# Substitutions in a minibinder against the phosphocarrier protein HPr

Target, bacterial HPr: MEDLSPKILQRVVKIKNPNGFHMRPKAAFVEAAMRFASDVKLIWEGQAFNGKSMFELMLVAAAEDSEVTLEVFGSDSLLALQELEKVLAEEDASIPS

Starting binder, 82 residues: SLARLARFLKRALSNPAVKEEQFARMEEIVSRRYPKKSKGEIRAFLDKLWDKLLKAVEDYLETPEDEEFDDKMDRLFARDIQ

Folding the sequences together gives this model.
């Protein structure tokens, strides 16, 4: 039986990084998102981008103080929402090495 | 580090299967933003972008300049998509 009641979890997040959602925060976000089974999308200016795709996120040019909607759906969606919101809201996200 | 990101991007940019998959999705995104552009015009733009991205990554891996690489990559997407 398909569960048609699962909720898409959404959170509006303001970009706090002074340089906006540039390459380093994008890379950190993708790496974090890849650890979750949930589908991850960033919605920016009315379009959805796959949060697990570095190439799609390169098309997102969200400046400081602009808002993106973080959308997650899946078995670990609550944990994914919480962790990925933190990654987006960090001022100086870095690429793990 | 940016070196790890650059090595990942080089592997992906050099893979024809990755290119085909990403082009299908990127064509869809770009066509919504520029509905009067033909499919051929969008494909040509993405081909040039793909080649410029690969070149930028290869140049960085040969002579790493972290600050310049960040700025160069962001400018490629912001400028060329217009």
């Amino acid at each position: 039986m398909e569960d048609l009641s699962p909720k898409i979890l959404q959170r509006v997040v303001k970009i706090k990084n002074p340089n906006g959602f540039h390459m380093r925060p994008k890379a950190a976000f993708v790496e974090a998102a890849m650890r979750f089974a949930s589908d991850v999308k960033l919605i920016w200016e009315g379009q959805a981008f796959n949060g697990k795709s570095m190439f799609e996120l390169m098309l997102v040019a969200a400046a400081e103080d602009s808002e993106v909607t973080l959308e997650v759906f899946g078995s670990d969606s609550l944990l994914a929402l919480q962790e990925l919101e933190k990654v987006l809201a960090e001022e100086d996200a870095s690429i793990p090495s | 580090s940016l070196a790890r990101l650059a090595r990942f991007l080089k592997r992906a940019l050099s893979n024809p299967a990755v290119k085909e998959e990403q082009f299908a999705r990127m064509e869809e995104i770009v066509s919504r933003r520029y509905p009067k552009k033909s499919k051929g015009e969008i494909r040509a733009f993405l081909d040039k972008l793909w080649d410029k991205l690969l070149k930028a990554v290869e140049d960085y891996l040969e002579t790493p300049e972290d600050e310049e690489f960040d700025d160069k990559m962001d400018r490629l997407f912001a400028r060329d998509i217009q």

The site centered on a hydrophobic helical patch of the target, formed by F55, M58 and L59. Target E56 and the strand residues Q47 and F49 lay on one side, and H22, M23, R24, A27 and E31 on the other. The binder covered this surface mainly with helices 1 and 2 and a C-terminal loop. All structures and binding changes described here were computed, and none was observed experimentally. Each mutant was made from the best design so far and compared with it.

## Helices 1 and 2 at the target surface

R25F replaced a helix 2 arginine that lay against target E56 and formed a salt bridge with it. Predicted affinity decreased sharply. The mutant could not be placed reliably on the target, possibly because a rigid aromatic ring fitted poorly beside the carboxylate.

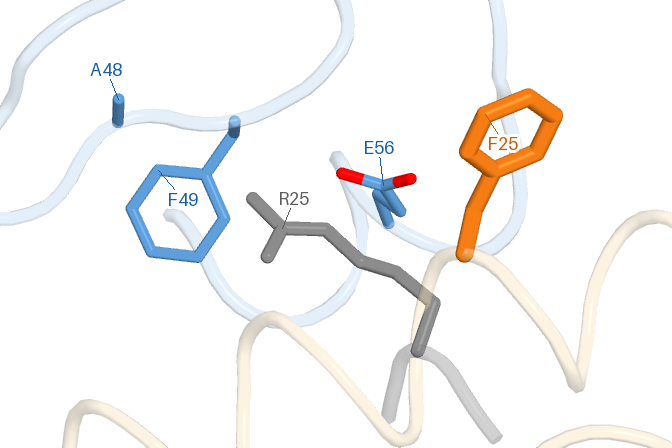
R25F with target A48, F49 and E56; the old side chain is gray, the new one orange and target residues blue. In every panel, a dashed line is a polar contact in that particular model; some don't hold up in repeat predictions, and the text doesn't count them.

R33Y changed a helix 2 residue that only grazed target Q47. The mutant ranked worse. The tyrosine rested on target W44 and Q47 and hydrogen-bonded to the W44 backbone. Other contacts formed too, but binder A12 left target F55 and binder I29 lost its backbone hydrogen bond to Q47, losses that may have outweighed the gains.

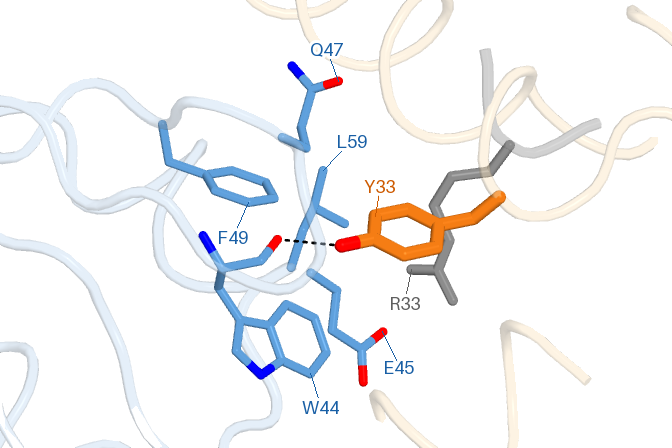
R33Y with target W44, E45 and Q47.

In helix 1, L13I altered a leucine in contact with target F55. It was predicted to be neutral. Isoleucine met the same ring, suggesting that either aliphatic shape could cover it.

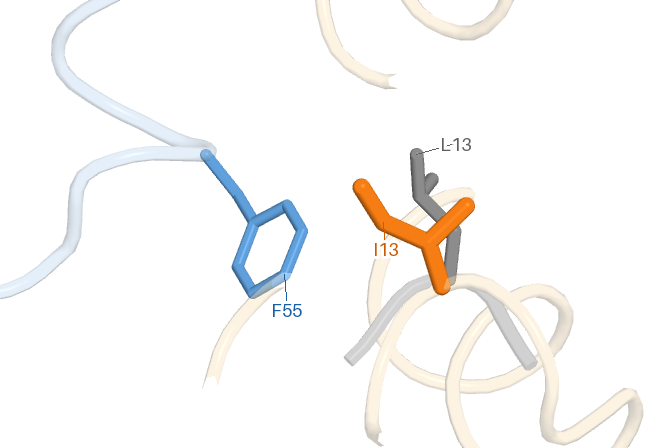
L13I beside target F55.

S1Y enlarged the binder's first residue, which had no persistent target contact. The calculation disfavored it. Tyrosine lay against target R24, and binder R32 and D74 gained packing with target Q47 and M23, respectively. These added contacts did not explain the decline.

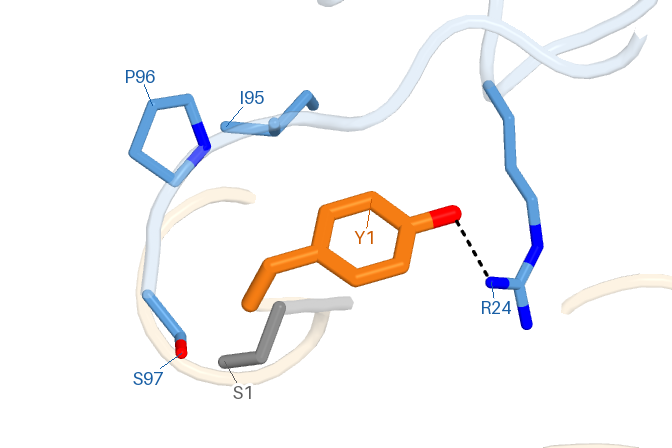
S1Y with target R24, I95, P96 and S97.

R25A shortened the arginine paired with target E56 to a methyl group. Predicted affinity was essentially unchanged. Alanine still touched E56, so the salt bridge appeared dispensable, and the penalty for phenylalanine probably reflected its bulk more than the lost charge.

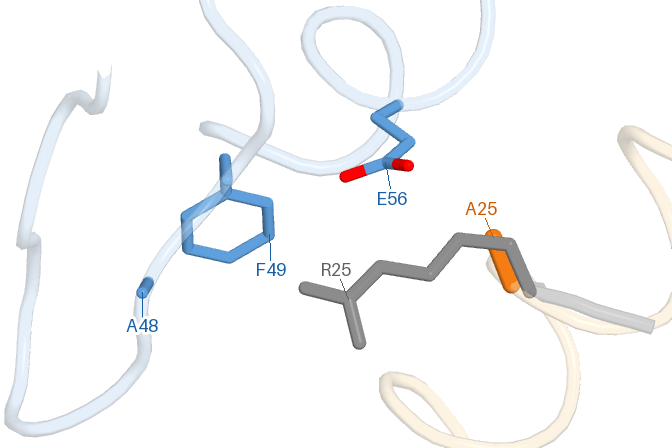
R25A with target A48, F49 and E56.

R4Y exchanged the helix 1 arginine that formed a salt bridge with target E31. The mutant ranked about the same. Tyrosine only brushed E31, implying that this ion pair also contributed little, as is common where water competes for charged groups.

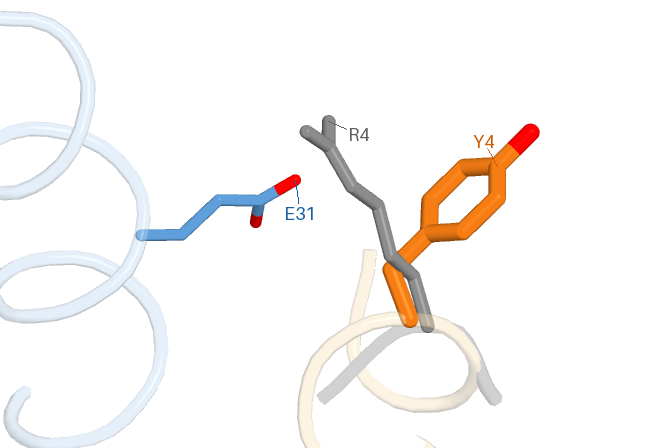
R4Y near target E31, with the old binder superimposed on the new pose.

R33H put an imidazole in place of the arginine at the edge of target Q47. By the model, this mutant was less likely to bind. Histidine made only glancing contact with target E45 and Q47; a shorter, mostly uncharged side chain may have suited the acidic neighborhood less well.

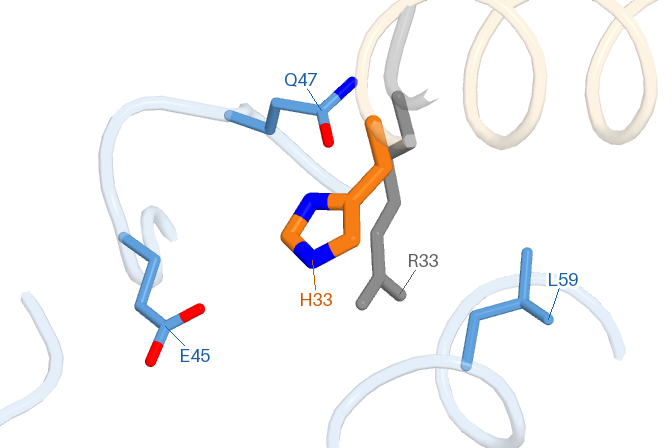
R33H with target E45, Q47 and L59.

Q22M replaced a helix 2 glutamine that hydrogen-bonded to target S53 and leaned on F55. The substitution was predicted to be strongly deleterious, and no dependable binding arrangement emerged. Methionine is similar in size but lacks the amide, so the polar interaction may have helped position the starting binder.

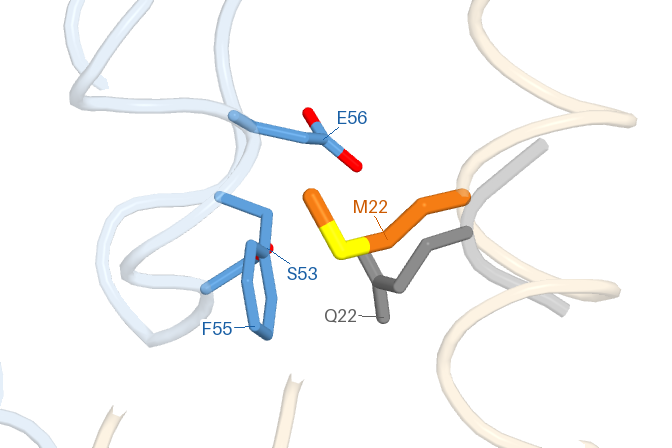
Q22M superimposed on the earlier pose, with target S53, F55 and E56.

R33E reversed the charge of the arginine that skimmed target Q47. Predicted affinity decreased. The binder's placement was uncertain, leaving repulsion from target E45 a plausible but unconfirmed cause.

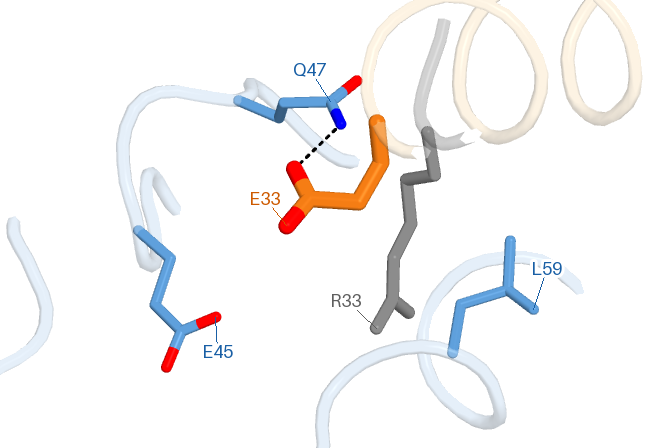
R33E with target E45, Q47 and L59.

## Helix 2 and the C-terminal loop

R32K changed the neighboring helix 2 arginine, also in marginal contact with target Q47. The calculation showed no clear preference. Lysine kept both the charge and the faint contact, which probably made it equivalent.

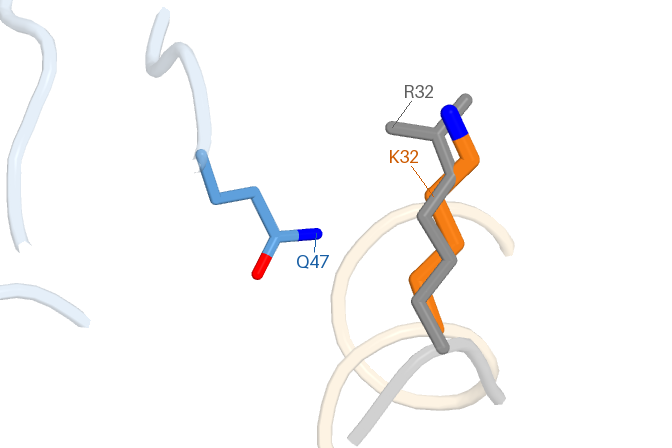
R32K beside target Q47.

D66Q neutralized a binder loop aspartate that had no stable partner on the target. The ranking hardly moved. Glutamine just reached target R24, apparently too lightly to matter.

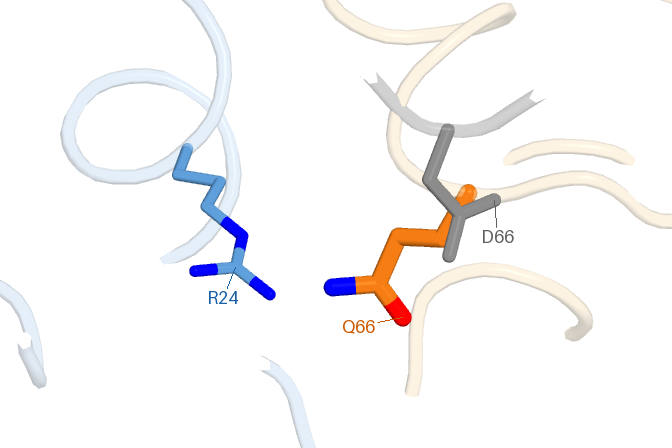
D66Q near target R24.

R25K placed a different cation at the salt bridge with target E56. It was predicted to be neutral, and the starting binder remained the best design so far. Lysine scarcely contacted E56, supporting the inference from alanine that the ion pair was optional.

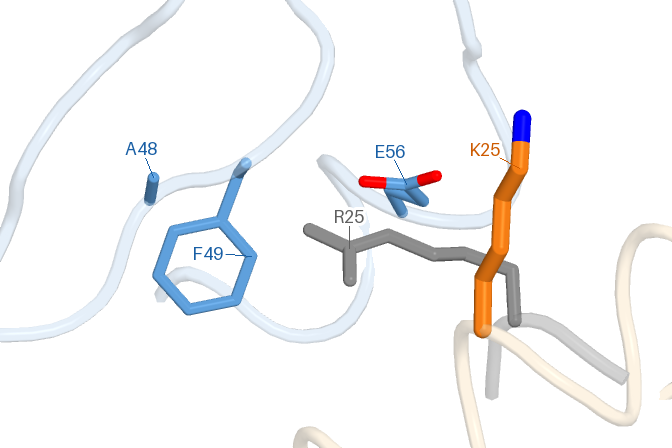
R25K with target A48, F49 and E56.

I29L altered a helix 2 residue that sat against target F49, E56 and L59 and made a backbone hydrogen bond to Q47. Predicted affinity increased greatly, and the mutant became the best design so far. Leucine preserved those interactions and added packing against Q47. Branching farther from the backbone probably fitted this partly hydrophobic surface better, and leucine's greater helix propensity may have helped.

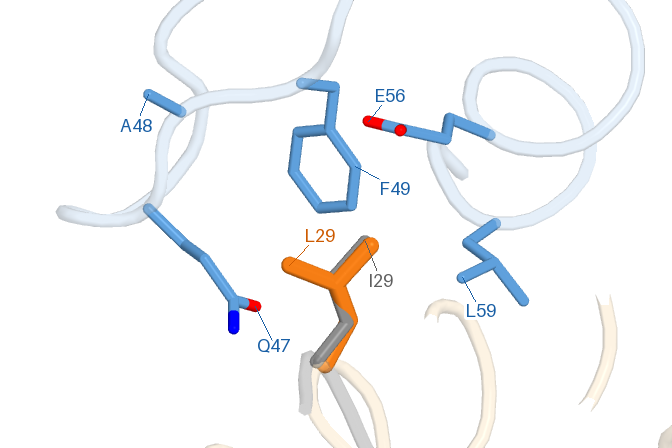
I29L with target Q47, F49, E56 and L59.

With I29L carried forward, E67S replaced a loop glutamate that made no lasting target contact. The mutant ranked far worse. Serine found no partner either, but the binder shifted and its R33 hydrogen-bonded to the backbone of target L59. The effect was presumably indirect, perhaps through the loop's conformation.

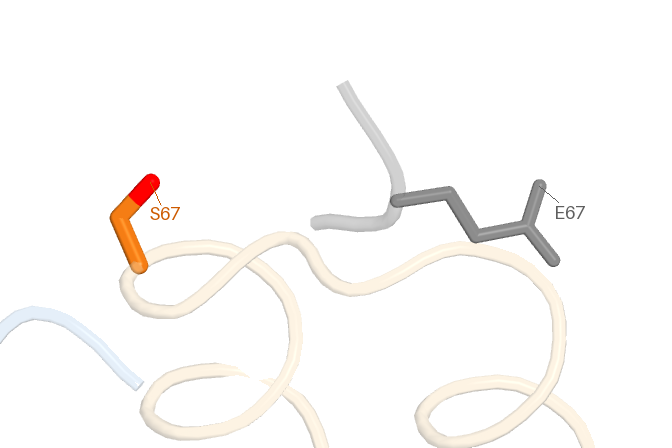
E67S, with the old binder superimposed on the new pose and no target residue near enough to draw.

L29H introduced a polar ring where leucine contacted target Q47, F49, E56 and L59. It was disfavored by the calculation. Histidine added hydrogen bonds to Q47 and E56, but the pose moved, helix 1 contacts rearranged, and binder M26 and V30 separated from target F55 and L59, respectively. The new polar bonds apparently did not compensate for the disturbed hydrophobic packing.

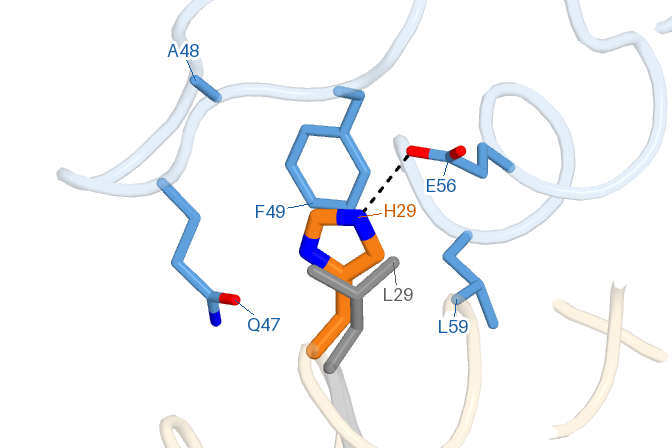
L29H with target Q47, F49, E56 and L59.

## Helix 3 and the interface margins

F45V reduced a helix 3 phenylalanine that lightly touched target L59. The substitution was predicted to be deleterious. Valine had no regular target contact, and because the original contact was so light, poorer packing within the binder may have contributed.

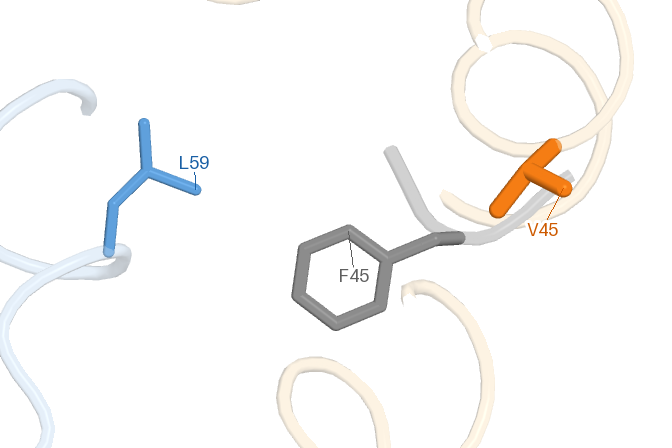
F45V near target L59.

R33P removed an arginine that, in the I29L design, lay against target W44 and E45 and formed a salt bridge with E45. The model made this mutant much less likely to bind. Proline merely grazed target Q47, and binder L9 lost contact with target F55. Proline probably distorted helix 2, in addition to removing the long cationic side chain that every replacement here had lacked.

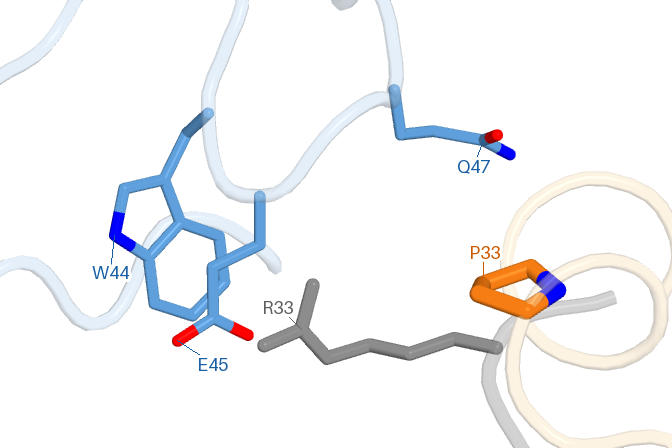
R33P with target W44, E45 and Q47.

K52G removed a helix 3 side chain with no sustained target contact. Predicted affinity decreased. Glycine made no contact either, and the adjacent binder L53 came away from target F55. The added flexibility may have loosened the helix that presented L53.

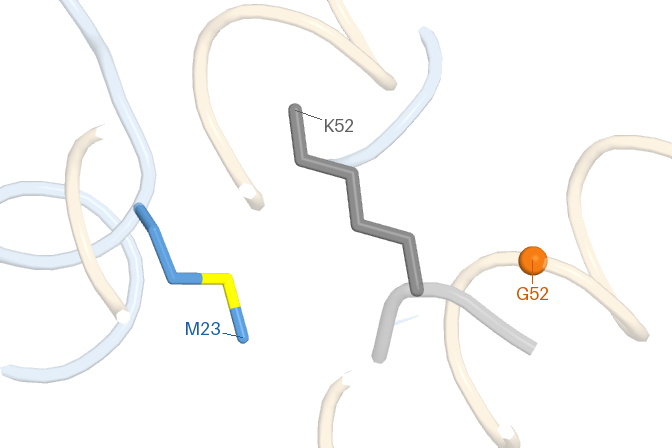
K52G with target M23.

M73D put a charge on a loop position that had touched target M23 in the starting binder but had no consistent contact after I29L. The calculation strongly favored it, and it was retained. Aspartate itself did not engage the target, but the pose shifted: binder F69 settled against target M23 and A27, and binder D70 hydrogen-bonded to target H22. Replacing a hydrophobic side chain with one that prefers water may have reorganized the loop to allow these contacts.

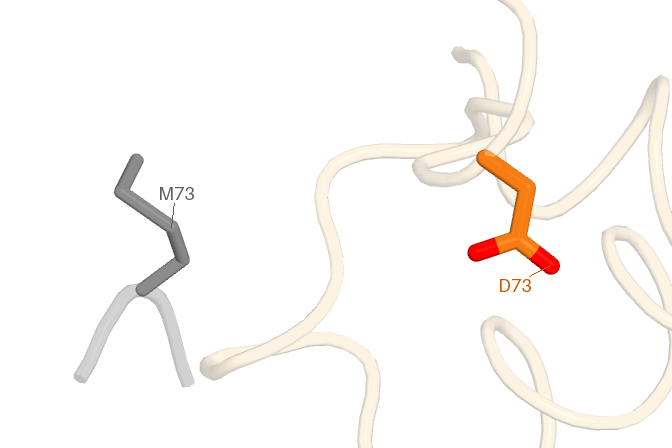
M73D, with the old binder superimposed on the new pose and no target residue near enough to draw.

## The assembled interface

The best design overall carried I29L and M73D and ranked far better than the starting binder, with a confidently predicted interface.

Final binder: SLARLARFLKRALSNPAVKEEQFARMEELVSRRYPKKSKGEIRAFLDKLWDKLLKAVEDYLETPEDEEFDDKDDRLFARDIQ

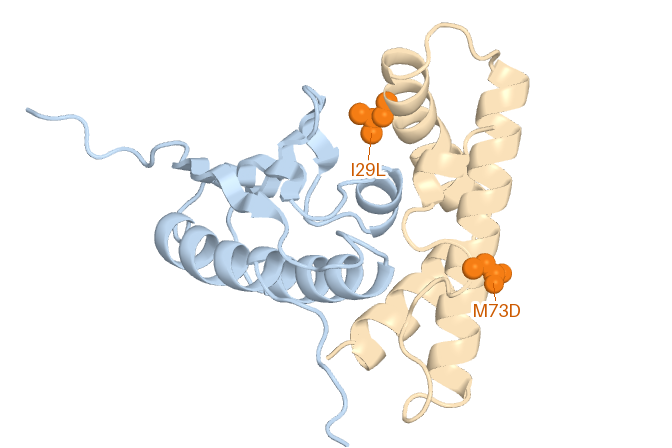
The final complex, with the target pale blue, the binder pale orange, and the I29L and M73D side chains as orange spheres.

The predictions favored a binder that covered target M54, F55, M58 and L59 with nonpolar side chains. Binder L9, A12, L13, M26, V30, L49, W50 and L53 supplied this cover, although of these only position 13 was varied. Beside that patch, leucine at binder position 29 suited target Q47, F49, E56 and L59 better than isoleucine or histidine. Arginine at 33, facing target W44 and E45, outranked every replacement tried. Glutamine at 22 was preferred to methionine, though in the final model it retained only its contact with target F55. In the loop, the predictions favored glutamate at 67 and aspartate at 73, with binder F69 and D70 engaging target H22, M23 and A27.

The salt bridges from binder positions 4 and 25 appeared optional. The calculations argued against phenylalanine at 25, tyrosine at 1, valine in place of F45, and proline or glycine at helical positions 33 and 52, respectively. Extra hydrogen bonds did not raise predicted affinity when they came with lost packing on target F55.